The target is a GyrI-like small molecule binding domain-containing protein from Nonomuraea. Its binding site is a largely nonpolar helical surface, rich in glycine and alanine and bordered by loops.

Target sequence: MLVELKTYGPATCLSVTGMGAPGGAEHVAAIGALFAVAGGMGGPAGPLEGLWWVEDPRPGLEVERELWRWHLMLPAAGALEPGALESARELVRSPGSAVDRVRVVTYTEGLCVEALHLGPFSEEYVTLKAMEEFMAERGLVVNGPHHEVYLTPLDDPEPRTVLRQPVRQG

Starting 65-residue minibinder: MKKEMSKQEFYKLAFEFAKVAATKDDKEKEKKKKELKEKLRKFLKENPDSENAQYAWLFLQLLSN

This is the structural model for those sequences.
């Protein structure tokens, strides 16, 4: 397993923030809105990504999945054009959809510890532990939410996910 | 080109996906899911090398839950 330090500069994405279990109604609606809006402008320009956290002092994996909070992100061509977001919303707005919750966000994560997770989400704790050990060896502490980049669809037989943790010197 | 036309085809499927996700009536939603899954399978068969194939697979998985 390869764990690396990488530095990430500014990135602009379409985003929706919400709460709920992966694959649940809120999560699916947010994904639908992101891809609809992207299709109404220049189309998707990269993998779906997610920032994940809980509003609970317990470790996130011990918290009920319905209470998991997320910031879903989708790179899209044309997202930097003024007015592109509202034009896309008007093209793809439909009753009940989450299209109006889509925002354009520019974020900078800076220094990150990163690893490619090969396997199901239920085994991510193995990869996360290796990342935590890498951080401990170097005096690094967390500096932002847990970040996942989904290189494969949800139930792919050979799942691949980039796990990324913004860090700073402790 | 044929690749640009397949992108426009995918964008229409993404719009349909968002509408299915927003559908409240259970019977209507299930009917739309079935219809959209067939369109997604057709897209993947005809466009296996599309950059959008990964997203079409994601939609199929989400529609199957």
């Amino acid at each position: 397993m390869l764990v690396e330090l990488k530095t990430y500069g500014p990135a602009t994405c379409l985003s929706v923030t919400g709460m709920g279990a992966p694959g649940g109604a809120e999560h699916v609606a947010a994904i639908g809105a992101l891809f609809a809006v992207a299709g109404g402008m220049g189309g998707p320009a990269g993998p779906l990504e997610g920032l994940w956290w809980v509003e609970d002092p317990r470790p996130g994996l011990e918290v009920e999945r319905e209470l998991w909070r997320w910031h879903l992100m989708l790179p899209a061509a044309g997202a930097l054009e003024p007015g592109a977001l509202e034009s896309a919303r008007e093209l793809v707005r439909s009753p009940g959809s989450a299209v109006d919750r889509v925002r354009v966000v520019t974020y900078t994560e800076g220094l990150c510890v990163e690893a490619l997770h090969l396997g199901p989400f239920s085994e991510e704790y193995v990869t996360l532990k290796a990342m935590e050990e890498f951080m401990a060896e170097r005096g690094l502490v967390v500096n932002g939410p847990h970040h996942e980049v989904y290189l494969t669809p949800l139930d792919d037989p050979e799942p691949r996910t980039v796990l990324r943790q913004p860090v700073r010197q402790g | 080109m044929k690749k640009e036309m397949s992108k426009q085809e995918f964008y229409k499927l993404a719009f349909e996906f968002a509408k299915v996700a927003a559908t409240k009536d259970d019977k209507e939603k299930e009917k739309k899911k079935k219809e959209l899954k067939e369109k997604l399978r057709k897209f993947l068969k005809e466009n296996p090398d599309s950059e959008n194939a990964q997203y079409a697979w994601l939609f199929l998985q989400l529609l199957s839950n």

The binder presents helices 1 and 3 to this site, with its A14, Y55, L58 and F59 gathered around target F35. All structures and effects here are computational: each verdict comes from a predicted interface, not an assay. Each round makes substitutions in the incumbent, the best design so far, and is judged against it.

## Round 1: L62E

Binder L62, on helix 3, rests against target V28 and I31. Glutamate here is predicted to weaken binding. E62 meets target A25 and V28, and the binder shifts, gaining some helix 1 contacts but pulling its F17 and A18 off target G32. A charge probably suits this nonpolar patch less well than leucine does.

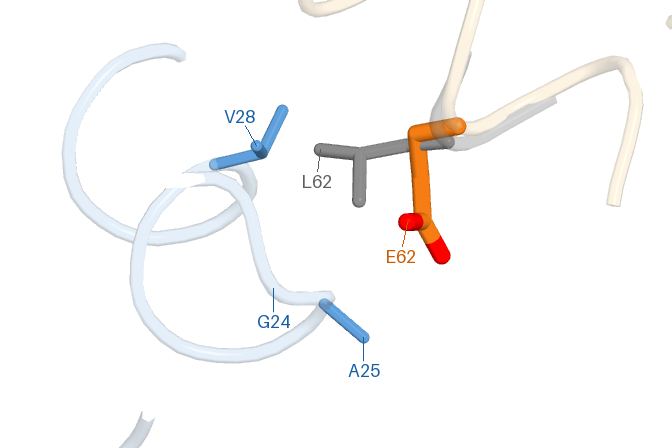
L62E near target G24, A25 and V28, with the old binder overlaid on the new pose (old side chain gray, new one orange, target residues blue). Here and below, any dashes link polar atoms that lie close in one sampled model; the text follows the consensus of the predictions, so the two can differ.

## Round 2: Q54G

Binder Q54, on helix 3, only grazes target L151 and P153. The predicted effect of glycine is strongly negative. No reliable binding arrangement emerges. Such light contacts hardly explain this, but glycine's flexibility may destabilize the helix.

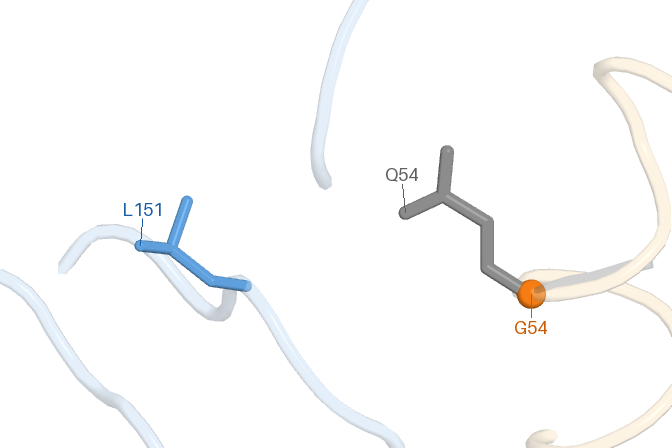
Q54G near target L151, with the variant overlaid on the earlier pose.

## Round 3: V20T

Binder V20, on helix 1, has no consistent contact with the target. Threonine is predicted to diminish binding sharply, leaving the binder's placement uncertain. Contacts offer no explanation; the added hydroxyl may disturb the binder's own packing.

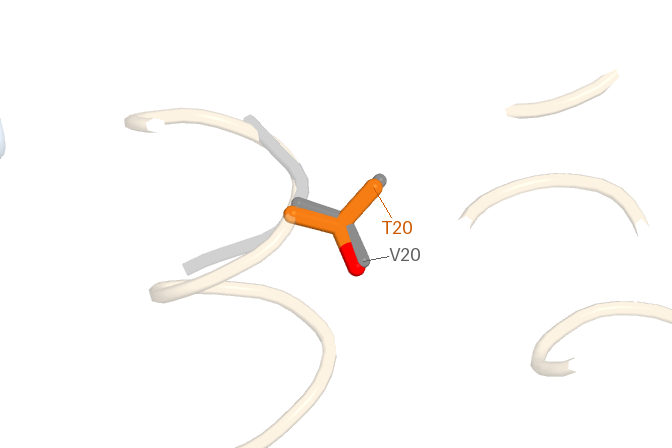
V20T, with no target residue close enough to draw.

## Round 4: L58N

Binder L58, on helix 3, leans on target F35. Asparagine is predicted to be very damaging. The complex cannot be modelled with confidence, plausibly because a short polar amide is a poor partner for an aromatic ring.

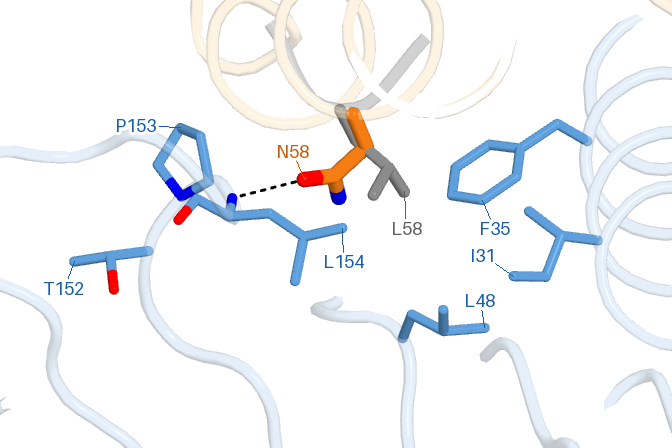
L58N amid target I31, F35, L48 and T152 to L154.

## Round 5: Y11D, L58M, F59A

Binder Y11, on helix 1, covers target G39 and G43 and hydrogen bonds to the G42 backbone, while binder L58 and F59 touch target F35. Together, the substitutions are predicted to weaken binding greatly. No dependable pose remains. Losing two aromatic rings is a likely cause, though the three effects cannot be separated.

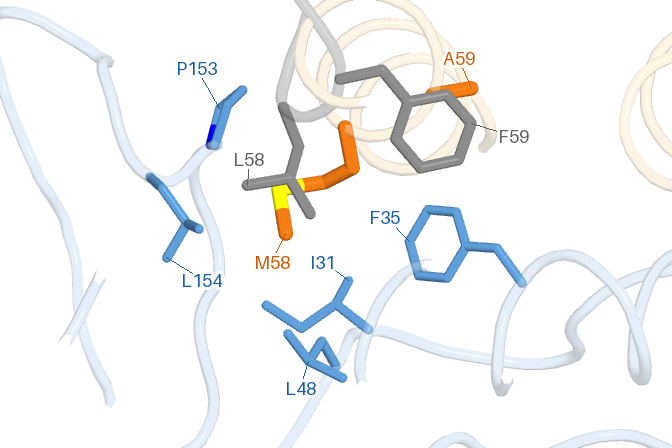
L58M and F59A near target I31, F35, L48, P153 and L154.

## Round 6: F10Y

Binder F10, on helix 1, just brushes target P44. Tyrosine has a strongly negative predicted effect, and the docking becomes uncertain. The extra hydroxyl may be hard to accommodate, but that faint contact does not account for the result.

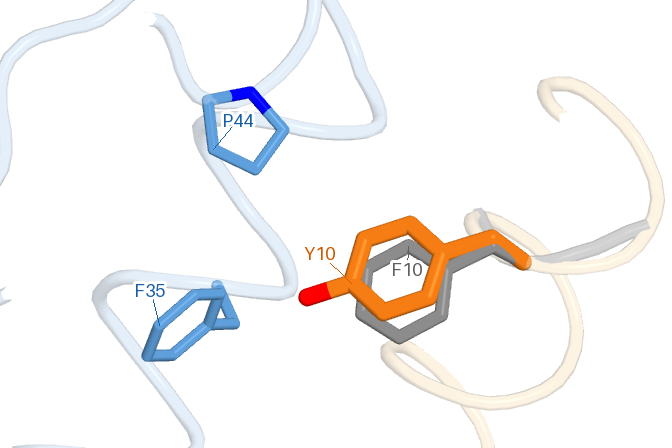
F10Y beside target F35 and P44, with the variant overlaid on the earlier pose.

## Round 7: L62D

Binder L62, which touches target V28 and I31, now becomes aspartate. This is predicted to diminish binding. D62 retains only V28, and the binder shifts much as in round 1. Both acids give up I31, suggesting that leucine's nonpolar contact is useful in the starting design.

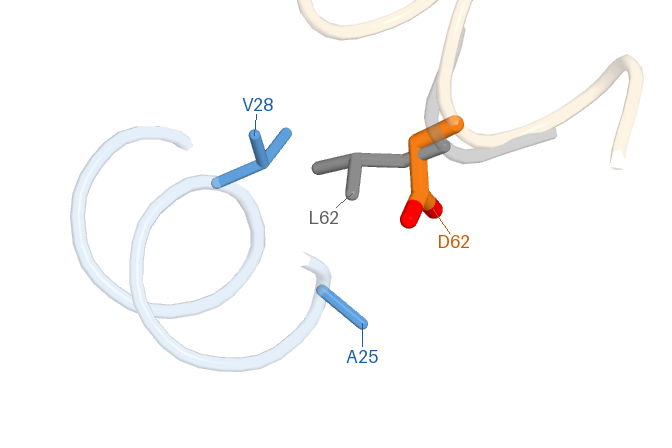
L62D near target A25 and V28, with the old binder overlaid on the new pose.

## Round 8: A18V, E51Q, L62E

Binder A18, on helix 1, lies against target G32; binder E51, in a loop, has no regular target partner; and binder L62 touches target V28 and I31. The combination is predicted to be advantageous, and all three substitutions enter the incumbent.

In a shifted pose, V18 reaches target V99, Q51 lightly touches P47 and L151, and E62 meets A25 and V28. Since L62E alone is unfavorable, the gain presumably depends on one or both of its companions. Valine may fill space that alanine leaves open, while glutamine removes a charge beside nonpolar loops.

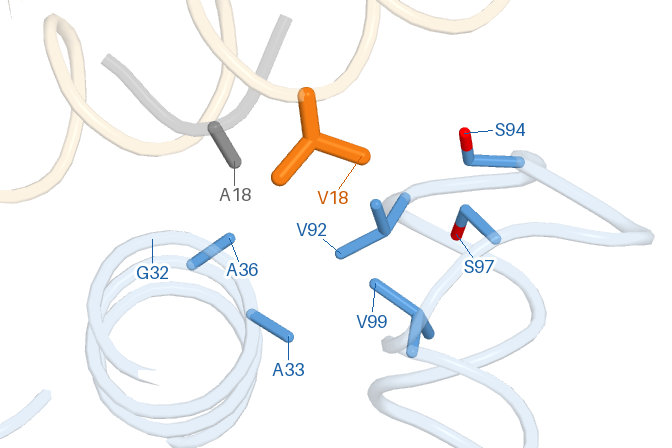
A18V among target G32, A33, A36, V92, S94, S97 and V99.

## Round 9: F15A

Binder F15, on helix 1, presses against target V92. Alanine is predicted to boost binding substantially, and this variant becomes the incumbent.

A15 only skims target A36 and V92, but contacts change elsewhere. Binder K19 trades a hydrogen bond to the target R93 backbone for contact with V92. Binder Q51 settles on target P153, and binder Q54 moves its hydrogen bond from the backbone of target T152 to that of L154. The bulky ring may have prevented a better overall fit.

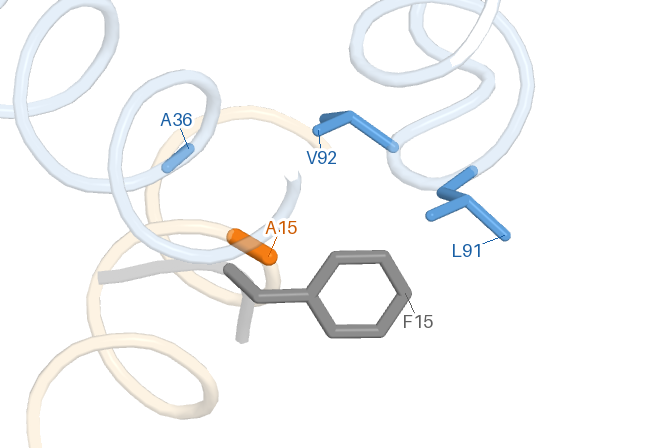
F15A beside target A36, L91 and V92.

## Round 10: Q54G

Binder Q54 now lies along target P153 and L154, hydrogen bonding to the L154 backbone. Glycine is predicted to be highly damaging in this setting too. G54 makes only slight contact with those residues, and binder Q51 leaves P153. Losing the hydrogen bond probably adds to any cost in helix stability.

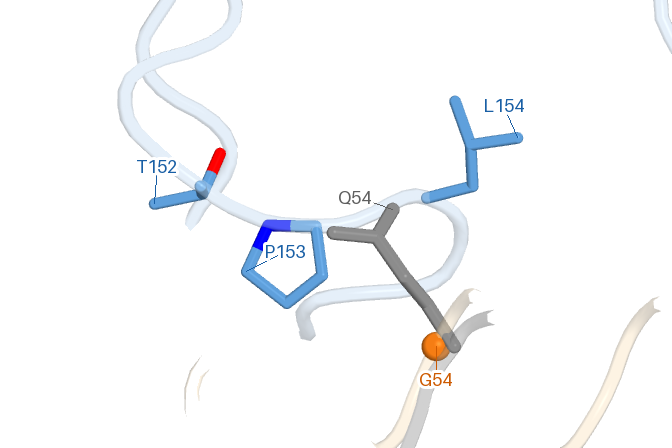
Q54G beside target T152, P153 and L154.

## Round 11: A15D

Binder A15 sits lightly against target A36 and V92. With aspartate, the predicted effect is strongly negative. D15 touches V92, but binder K19 loses its contact there and binder Q54 loses its bond to target L154. Taken with round 9, this suggests that position 15 needs a side chain both small and nonpolar.

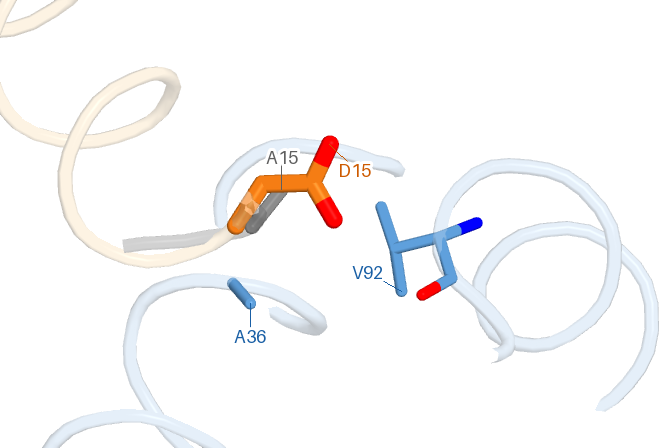
A15D beside target A36 and V92.

## Round 12: V18A, Q51E, E62L

These substitutions undo round 8 while keeping A15. Binder V18 touches target G32, A33 and V99; binder Q51 hydrogen bonds to the target L151 backbone and rests on P153; binder E62 touches target A25. The reversal is predicted to weaken binding severely, and no trustworthy pose is found. The benefit of A15 therefore appears to depend on at least one round 8 substitution.

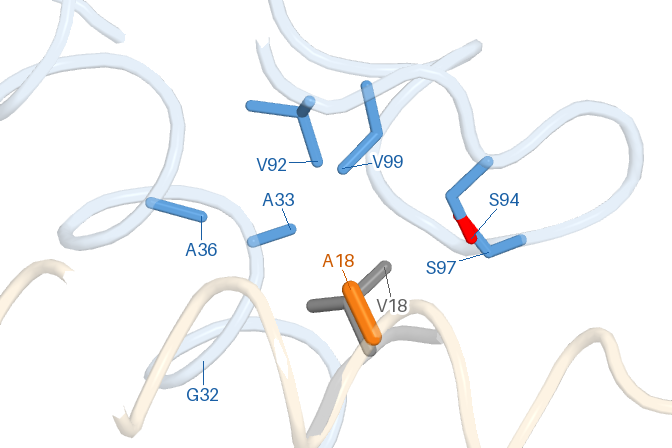
V18A near target G32, A33, A36 and V99, with the variant overlaid on the earlier pose.

## Round 13: F17N, Y55F, F59Y

Binder F17, on helix 1, touches target V28. On helix 3, binder Y55 touches target I31, F35 and L48, and binder F59 covers target V28, I31 and G32. The set is predicted to be very damaging.

The binder docks differently: its N17 has no stable partner, its F55 meets target W53, G144 and P145, and its Y59 hydrogen bonds to target E55. The aromatic cluster probably helps specify the original site, though no single substitution can be blamed.

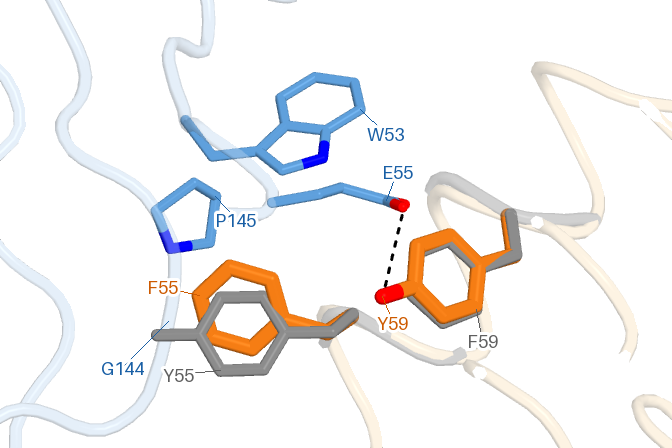
Y55F and F59Y near target W53, E55, G144 and P145, with the old binder overlaid on the new pose.

## Round 14: Y11T

Binder Y11 spans target F35, G39, G43 and P44. Threonine is predicted to diminish binding greatly. T11 keeps three of these partners but misses G43, and binder Q51 slips off target P153. A broad ring likely covers this glycine-rich surface better than a short, branched side chain.

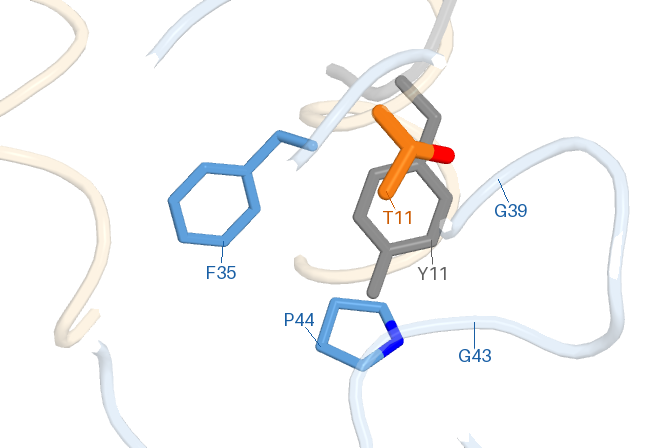
Y11T against target F35, G39, G43 and P44.

## Round 15: Q51F

Binder Q51 hydrogen bonds to the target L151 backbone and touches P153. The predicted effect of phenylalanine is strongly negative. F51 reaches more residues, namely target P47, L151, T152 and P153, but its ring cannot make the hydrogen bond. That specific polar interaction seems worth more than broader contact.

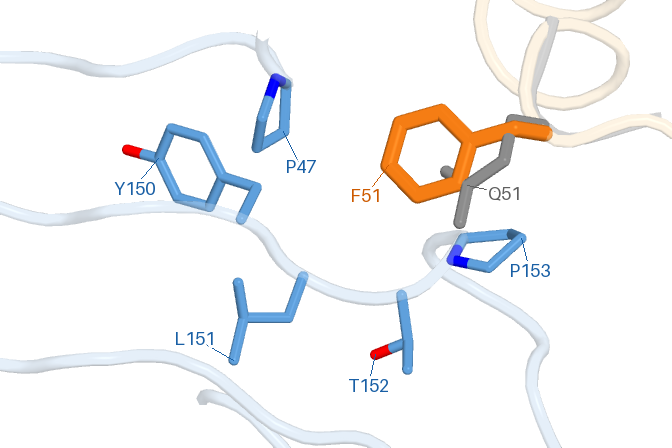
Q51F beside target P47 and Y150 to P153.

## Round 16: Y11H, K19V, Q54F

Binder Y11 covers target F35, G39, G43 and P44; binder K19 touches target V92; and binder Q54 engages target P153 and L154. Jointly, the substitutions are predicted to weaken binding considerably.

H11 gains a hydrogen bond to the target F35 backbone but misses G43. V19 is only loosely in touch with V92 and S94, and F54 stays on P153 and L154 without the hydrogen bond. Any of these losses could contribute.

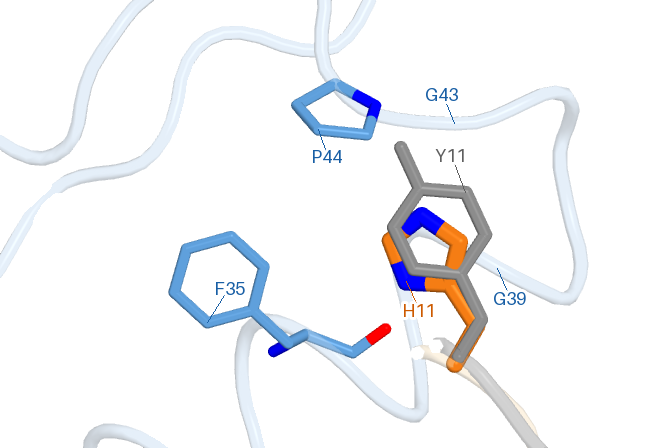
Y11H against target F35, G39, G43 and P44.

## Round 17: V18L

Binder V18 nestles against target G32, A33 and V99. Leucine is predicted to be highly damaging. L18 keeps G32 and A33 but loses V99, while binder K19 and F59 come away from target V92 and I31, respectively. The longer side chain probably fits this shallow space poorly and displaces its neighbors.

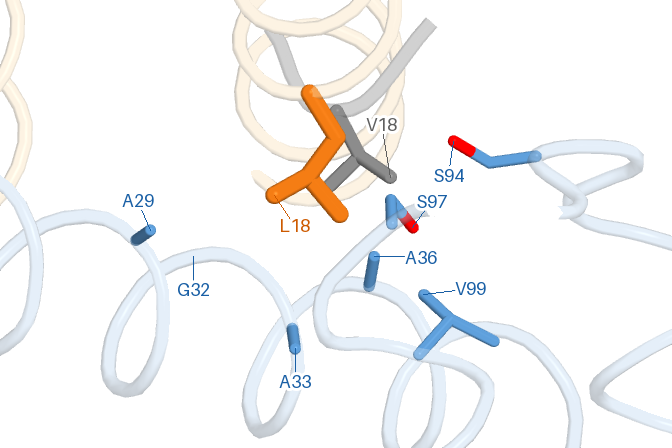
V18L among target A29, G32, A33, A36, S94, S97 and V99.

## What the target favors

The best design is the round 9 incumbent, carrying F15A, A18V, E51Q and L62E. Its interface is modelled with confidence, and it is predicted to bind far better than the start.

Final sequence: MKKEMSKQEFYKLAAEFVKVAATKDDKEKEKKKKELKEKLRKFLKENPDSQNAQYAWLFLQELSN

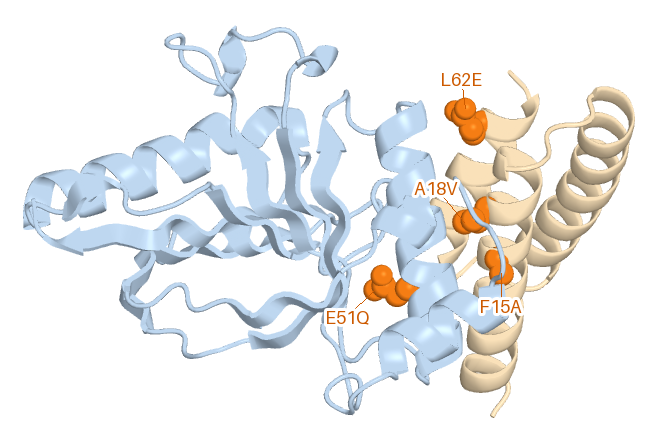
The final complex, with the target pale blue, the binder pale orange and side chains that differ from the start as orange spheres.

The predictions favor broad nonpolar coverage of the target surface around V28, I31 and F35, supplied by binder F10, F17, Y55, L58 and F59, with Y11 extending over target G39 to P44. Several of these were changed only in groups, so their individual importance is uncertain.

Compact nonpolar side chains are preferred where helix 1 approaches the target closely: alanine at binder position 15, facing target A36 and V92, and valine at 18, facing G32, A33 and V99. At the target's L151 to L154 loop, the predictions favor glutamines at binder positions 51 and 54, which hydrogen bond to the backbone. Binder E62 is retained as part of a favorable combination, with no evidence that it helps by itself.

The substitutions to avoid, by these predictions, are bulk or negative charge at binder position 15, leucine at 18, threonine at 11 or 20, tyrosine at 10, asparagine at 58, phenylalanine at 51 and glycine at 54.